Review of an antibody Fv designed against a Fictibacillus arsenicus DUF1904 protein

The binder covers a mostly helical surface on the DUF1904 domain-containing protein of Fictibacillus arsenicus. Two helical stretches and an adjoining loop present lysines and glutamates among hydrophobic and small polar side chains.

Target sequence: MPFIRFTGFNRETLEIFAPSLIEKIATIANIQKDTIKLELHKTEPLTQSPPSIEILIFPRDQQTFDSLSSLIYEILSKYGYTNVHIFFQLLSPLLYYKNGVSIDESIYFKKFNS

Starting antibody Fv: VH: QVQLQQSDAELVKPGASVKISCKASGYTFTVFYMHWAKQKPEQGLEWIGYIDPLDGDTKYNEKFKGKATLTADKSSSTAYMQLNSLTSEDSAVYFCKRFVKDHWGQGTTLTVSS VL: DIQMTQSPASLSVSVGETVTITCRASENINEGLAWYQQKQGKSPQLLVYAASNLADGVPSRFSGSGSGTQYSLKINSLQSEDFGSYYCQHNYNGRLTFGGGTRLEIK

The two are predicted to dock like this:
């Protein structure tokens, strides 16, 4: 499900590390790679702003978010993005619709309850 | 829990090669880089390089290009550092380290002696 | 590349004193700095990450501060177990850069 929105990034650099990033996110979040949507958002910052990553994702435990943030930072630092702010926006499966039908909450929690 | 277990101390002759191992457990080996560092007795820490276990990509400190070769074996969750053409200047403790978290191996002492 | 200049190189102090160790980066590192303690014969142990955050299990007498190019580690009411070596470290473009270290000895 996750949407991963990059602001303040160079497209060419993002495309280089995207395959590795998708693989590692899928592993940590225990999801299929094809459910991960990477987006480059173009903005005109009005102040000196760090590059940022907004991650829209279903609820996970804190350890998962910590691991996701660490792996993302590690990959990005290789390409000179060391001052990056990462934040999560939690979505409800019941308020997420595909083809007009919401995600079944019992199926979601069964899959991600360890 | 995360653990990095390094191979035992080595005593070798000048001109030889040695391969130091670092076996990872308690996390998914392919997700995080493995860094290596050198420390001579009573001296500071010197970064050698890293490997990304996912795809084998490496980066080296220029001082160690040609001296050190980093590899990783996904099936055994083990990273390796080979040191070539050993001299007494290579006598040191060598550490493997995971990025961000304080996860260092216990160190491997290398003594190069005639 | 970023250079990390750590001072002092050594310091001789008594138990109960307050110690400050400094680390200067050659350019702005945006609080991307860690502090490690290393006792003789052991691997380094994380004290502080992101300039000011104490690692789990680290006593509150340790504190990190700083921004931009100037960073400090402070040890209040020094205890006998605090003697050893201290290193600052920054990650730049995937490279780890260590300060030269500070050797903290009993006076």
């Amino acid at each position: 499900m996750p949407f991963i929105r990059f602001t303040g990034f160079n497209r060419e650099t993002l495309e280089i590390f995207a395959p590795s990033l998708i693989e590692k996110i899928a592993t940590i979040a225990n999801i299929q790679k094809d459910t991960i949507k990477l987006e480059l958002h173009k903005t005109e910052p009005l102040t000196q702003s760090p590059p940022s990553i907004e991650i829209l994702i279903f609820p996970r435990d804190q350890q998962t978010f910590d691991s996701l943030s660490s792996l993302i930072y590690e990959i990005l630092s290789k390409y000179g993005y060391t001052n990056v702010h990462i934040f999560f926006q939690l979505l409800s499966p019941l308020l997420y619709y595909k083809n007009g039908v919401s995600i079944d909450e019992s199926i979601y929690f069964k899959k991600f309850n360890s | 829990q995360v653990q990095l277990q390094q191979s035992d101390a080595e005593l070798v002759k000048p001109g030889a090669s040695v391969k130091i191992s670092c076996k990872a457990s308690g996390y998914t080996f392919t997700v995080f880089y493995m860094h290596w560092a050198k420390q001579k007795p009573e001296q500071g820490l010197e970064w050698i390089g890293y490997i990304d276990p996912l795809d084998g990509d490496t980066k080296y400190n220029e001082k160690f290009k040609g001296k050190a070769t980093l590899t990783a074996d996904k099936s055994s969750s083990t990273a390796y550092m080979q040191l070539n053409s050993l001299t007494s200047e290579d006598s040191a403790v060598y550490f493997c380290k995971r990025f961000v978290k304080d996860h260092w191996g216990q160190g491997t002492t290398l003594t190069v002696s005639s | 590349d970023i250079q990390m200049t750590q001072s002092p190189a050594s310091l001789s102090v008594s138990v109960g004193e307050t110690v400050t160790i400094t680390c200067r980066a050659s350019e702005n590192i945006n609080e991307g700095l860690a502090w490690y303690q290393q006792k003789q014969g052991k691997s380094p142990q994380l004290l502080v990450y992101a300039a000011s955050n104490l690692a789990d299990g680290v006593p509150s007498r340790f504190s990190g501060s700083g921004s931009g190019t100037q960073y400090s580690l402070k040890i209040n009411s020094l205890q006998s177990e605090d003697f050893g070596s201290y290193y600052c470290q920054h990650n730049y473009n995937g490279r780890l850069t260590f300060g030269g270290g500070t050797r903290l000895e009993i006076k």

Residues are numbered sequentially along each chain, not by an antibody scheme. On the target, one helical stretch carries E23, K24, T27 and I28, the other runs from S67 to K78, and the loop supplies G80, T82 and N83. Each mutant is made from, and compared with, the best design so far, called the reference. All structures and binding effects here are computed, and only experiments could confirm them.

1. Heavy-chain D52Q replaces a CDR-H2 aspartate that forms a salt bridge with target K24. Predicted affinity falls sharply, and the starting design remains the reference. The mutant cannot be placed reliably on the target, so its contacts are unknown. Glutamine is longer and neutral, which suggests that the charge, the short reach or both matter here.

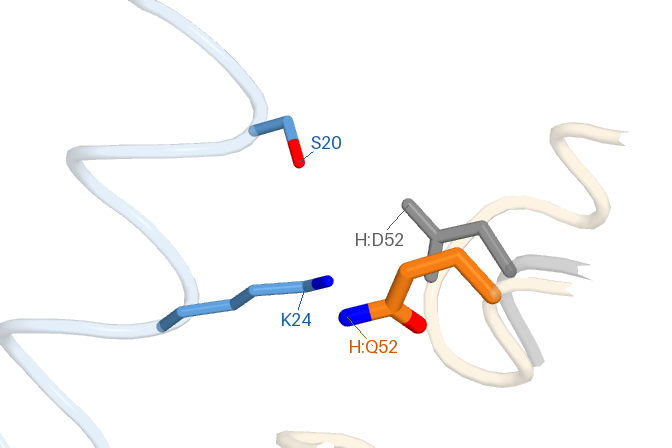
Heavy-chain D52Q overlaid on the reference pose near target S20 and K24, with the old side chain gray, the new one orange and target residues blue. Only one of the repeated predictions is pictured each time, with dashes for its possible hydrogen bonds; the text follows the consensus of the predictions, so the two can differ.

2. Heavy-chain V31L and V100M are made together. The first valine, in CDR-H1, hydrogen-bonds through its backbone to target K24 and rests against T27, I28 and L71; the second, in CDR-H3, touches target Y73. The mutant is a poorer predicted binder and is dropped. Leucine keeps the hydrogen bond but trades packing against target L71 for K24, while methionine adds target S70. The longer side chains may fit less well, though their effects cannot be separated.

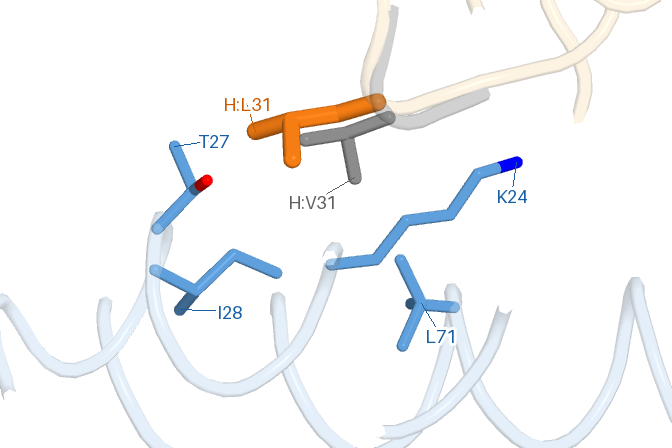
Heavy-chain V31L with target K24, T27, I28 and L71.

3. Heavy-chain F32Y adds a hydroxyl to a CDR-H1 ring lying against target S70 and L71. It comes out behind in the prediction, so phenylalanine stays. Tyrosine retains both contacts and adds a hydrogen bond to the backbone of target S67. That bond may not repay the cost of stripping water from the hydroxyl.

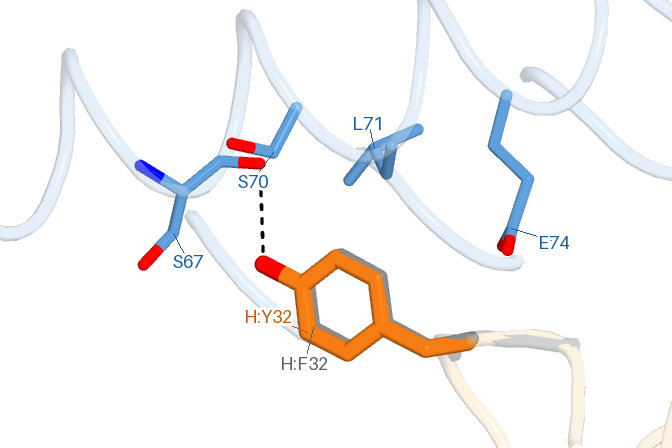
Heavy-chain F32Y with target S67, S70, L71 and E74.

4. Heavy-chain V31N puts a polar amide where valine meets target T27, I28 and L71. The result is a large predicted loss, and the reference stands. No dependable binding arrangement emerges. Asparagine is probably a poor partner for this largely nonpolar patch.

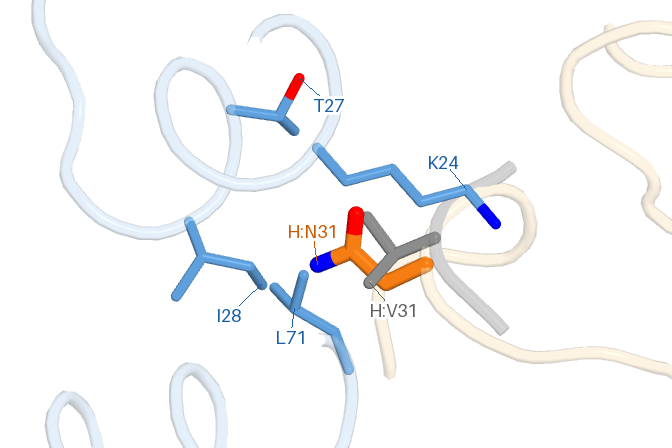
Heavy-chain V31N overlaid on the reference pose near target K24, T27, I28 and L71.

5. Heavy-chain V100I adds one carbon to the side chain touching target Y73. Predicted affinity is essentially unchanged, and valine is retained. Isoleucine touches the same tyrosine, so the extra carbon seems to be accommodated without contributing much.

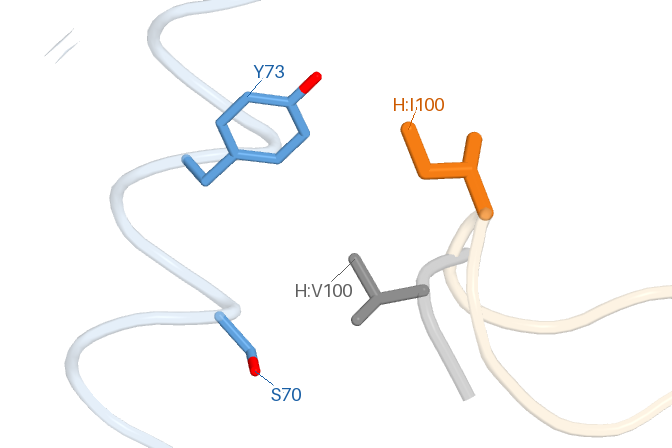
Heavy-chain V100I with target S70 and Y73.

6. Heavy-chain V31I and D52Y enlarge both the valine on target T27, I28 and L71 and the aspartate paired with target K24. This mutant comes out far behind in the prediction and is discarded. Its placement on the target is too uncertain to assign contacts. Exchanging a salt bridge for a bulky ring is a plausible cause, but the isoleucine may also contribute.

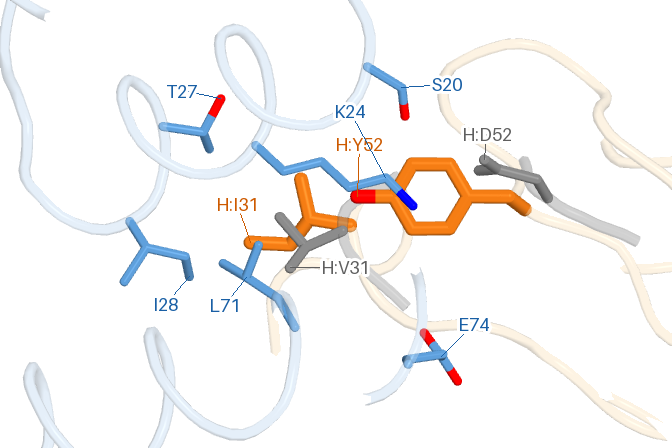
Heavy-chain V31I and D52Y overlaid on the reference pose near target residues including K24, T27, I28 and L71.

7. Heavy-chain Y33T and F99S remove two aromatic rings. The CDR-H1 tyrosine leans on target E74 and bonds to it through the backbone, while the CDR-H3 phenylalanine contacts target Y73 and E74. The prediction is about level, and neither substitution is kept. The backbone bond survives, both new hydroxyls hydrogen-bond to target E74, and threonine also bonds to target K78. That lysine switches its salt bridge from heavy-chain D57 to heavy-chain D52. New polar contacts may roughly offset the lost aromatic packing.

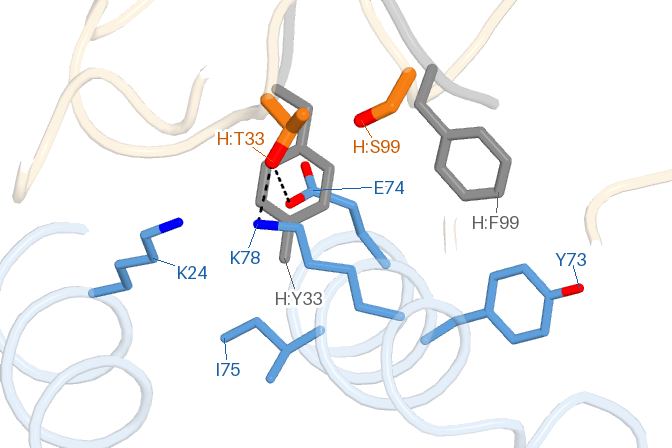
Heavy-chain Y33T and F99S with target residues including Y73, E74 and K78.

8. Heavy-chain T28L changes a CDR-H1 threonine that only grazes target T27. Predicted affinity falls, leaving the reference as it is. Leucine settles against target T27 and I28. Elsewhere, heavy-chain Y50 gains a hydrogen bond to target K78, and light-chain N93 loses its bond to the backbone of target G80. These mixed changes do not clearly explain the loss.

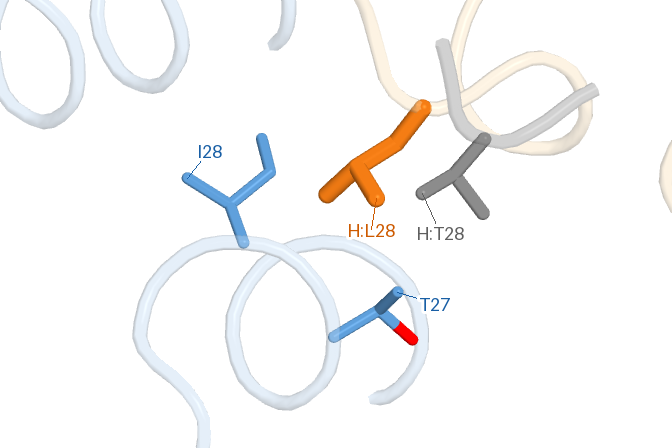
Heavy-chain T28L with target T27 and I28.

9. Heavy-chain D52S puts a small hydroxyl side chain in place of the carboxylate facing target K24. The mutant is a much poorer predicted binder, and aspartate stays. Again, no reliable complex is obtained. With neutral replacements both longer and shorter than aspartate faring badly, the negative charge is the likeliest requirement.

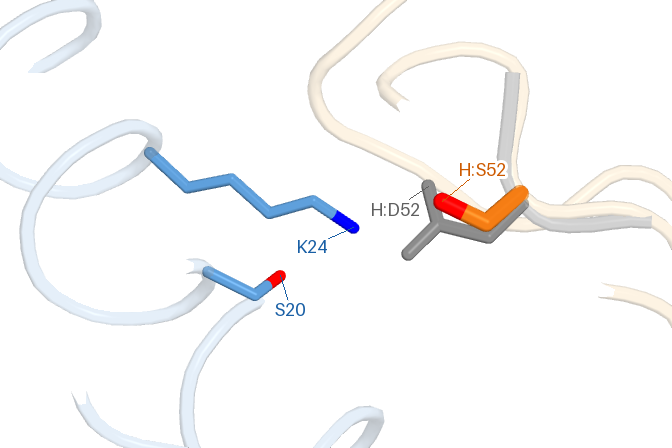
Heavy-chain D52S overlaid on the reference pose near target S20 and K24.

10. Heavy-chain L54M is paired with light-chain N93G. The CDR-H2 leucine lies against target E23 and K24, and the CDR-L3 asparagine hydrogen-bonds to the target backbone at S77 and G80. The pair gives a predicted gain and becomes the reference. Methionine keeps leucine's partners, while glycine gives up both bonds and only brushes target K78. Heavy-chain V31 gains packing against target K24, and heavy-chain Y50 bonds to target K78. Added flexibility may let the interface settle more comfortably, but neither substitution can be credited alone.

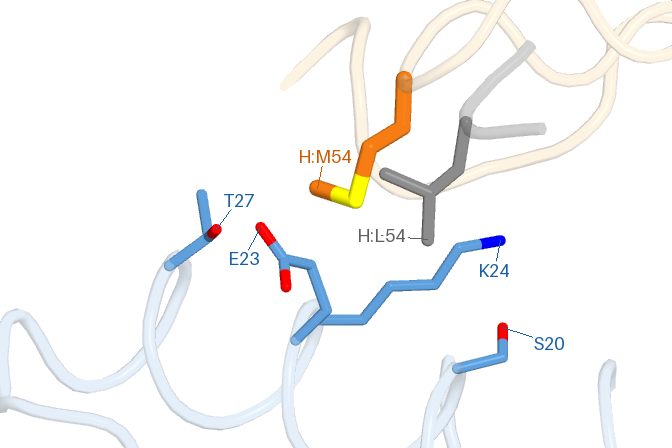
Heavy-chain L54M with target S20, E23, K24 and T27.

11. Light-chain I29V shortens a CDR-L1 residue in marginal contact with target T82. Predicted affinity rises, and the substitution joins the reference. Valine's contact is just as marginal, and the hydrogen bond from heavy-chain Y50 to target K78 disappears. The contacts do not account for the gain, although a subtle change in loop shape is possible.

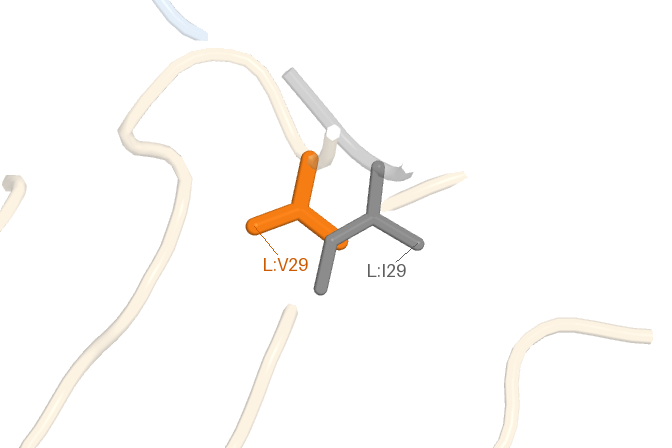
Light-chain I29V, with no target residue close enough to be drawn.

12. Light-chain N91F replaces a CDR-L3 asparagine that hydrogen-bonds to target Y73 in the current reference. The outcome is a predicted loss, so asparagine is kept. The ring spreads over target Y73, E74 and S77 but cannot make that bond, and heavy-chain T28 loses contact with target I28. A compact polar side chain appears to suit this spot better than a large hydrophobic one.

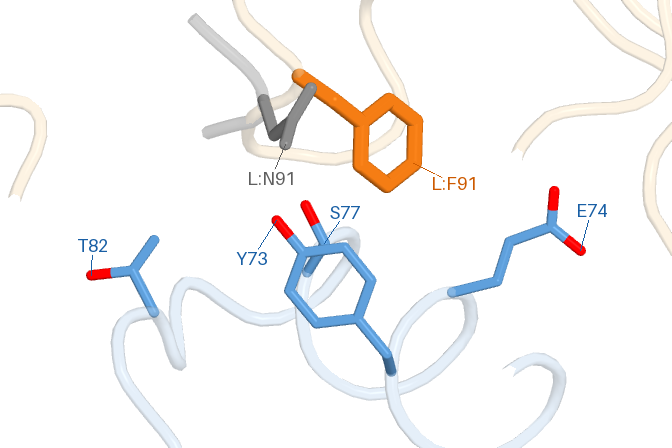
Light-chain N91F with target Y73, E74, S77 and T82.

13. Light-chain L96H alters a CDR-L3 residue with no consistent target contact. The mutant is a better predicted binder and becomes the reference. Histidine makes no lasting contact either, but heavy-chain Y50 now touches and hydrogen-bonds to target K78, and the backbone of light-chain N30 bonds to target T82. The effect is probably indirect, perhaps through the positioning of neighbouring loops.

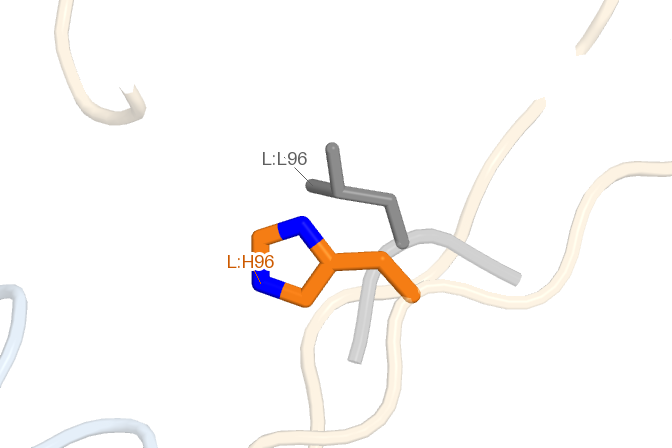
Light-chain L96H, with no target residue near enough to appear.

14. Heavy-chain Y33R is combined with light-chain G32A. The tyrosine now rests against target E74 and K78, while the CDR-L1 glycine just reaches target Y73 and T82. Predicted affinity falls steeply, and both substitutions are dropped. Arginine keeps the contacts with target E74 but brings positive charge close to target K24 and K78. The latter also loses its salt bridge with heavy-chain D57 and ends up near heavy-chain K59. Repulsion is the likely cause, though the alanine, which only skims target S77 and T82, cannot be ruled out.

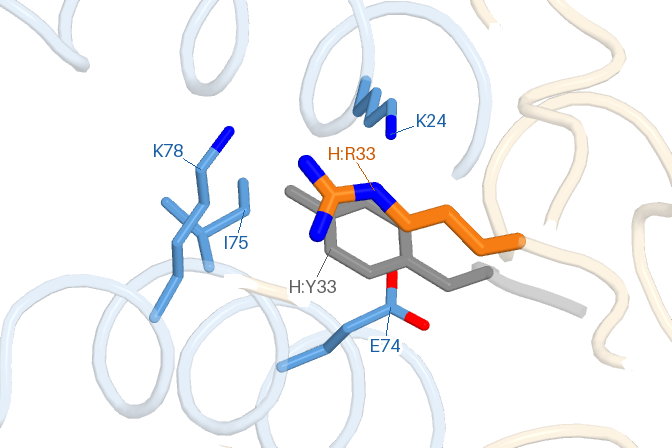
Heavy-chain Y33R with target K24, E74, I75 and K78.

15. Light-chain N30G removes the side chain of a CDR-L1 residue whose backbone hydrogen-bonds to target T82. Predicted affinity holds about steady, and the reference is unchanged. Glycine retains only a faint contact with target T82, and heavy-chain V100 loses its packing against target E74. Neither interaction appears decisive.

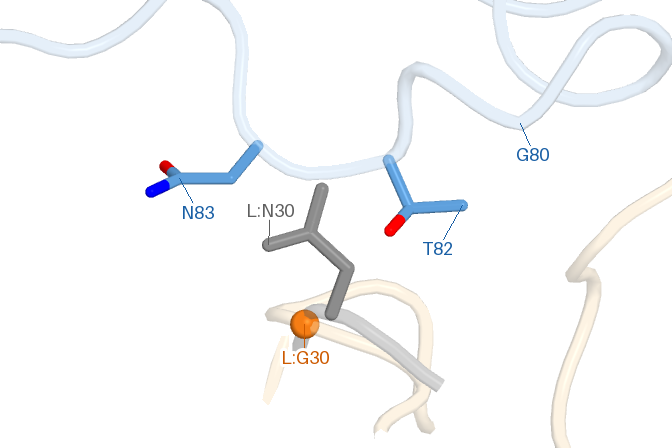
Light-chain N30G with target G80, T82 and N83.

The best design overall is mutant 13, which carries heavy-chain L54M and light-chain I29V, N93G and L96H. It comes out far ahead of the starting design in the prediction, and its interface is modelled with confidence.

Final sequence: VH: QVQLQQSDAELVKPGASVKISCKASGYTFTVFYMHWAKQKPEQGLEWIGYIDPMDGDTKYNEKFKGKATLTADKSSSTAYMQLNSLTSEDSAVYFCKRFVKDHWGQGTTLTVSS VL: DIQMTQSPASLSVSVGETVTITCRASENVNEGLAWYQQKQGKSPQLLVYAASNLADGVPSRFSGSGSGTQYSLKINSLQSEDFGSYYCQHNYGGRHTFGGGTRLEIK

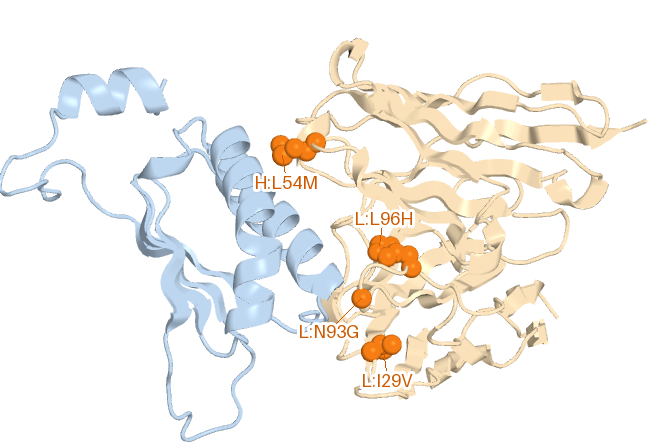
The whole final complex, with the target pale blue, the binder pale orange and the side chains that differ from the start as orange spheres.

The predictions favor a binder that meets this target's lysines with acids: heavy-chain D52 against target K24 has the strongest support, and heavy-chain D57 pairs with target K78. Across the helices they favor compact, nonpolar heavy-chain V31 on target T27 and I28, with the plain ring of heavy-chain F32 on target S70 and L71. Heavy-chain Y33, F99 and V100 cover the region around target Y73 and E74 with more latitude, tolerating threonine and serine together at the first two positions, or isoleucine at the third.

At the other end of the site, the predictions favor polar light-chain N91 beside target Y73, while light-chain backbone groups bond to target S77 and T82. They also favor light-chain V29 and H96, apparently for indirect reasons, and light-chain G93 together with heavy-chain M54. They argue against neutralizing heavy-chain D52, making heavy-chain V31 or F32 more polar, putting larger hydrophobic groups at heavy-chain T28 or light-chain N91, and probably against adding positive charge near target K24 and K78.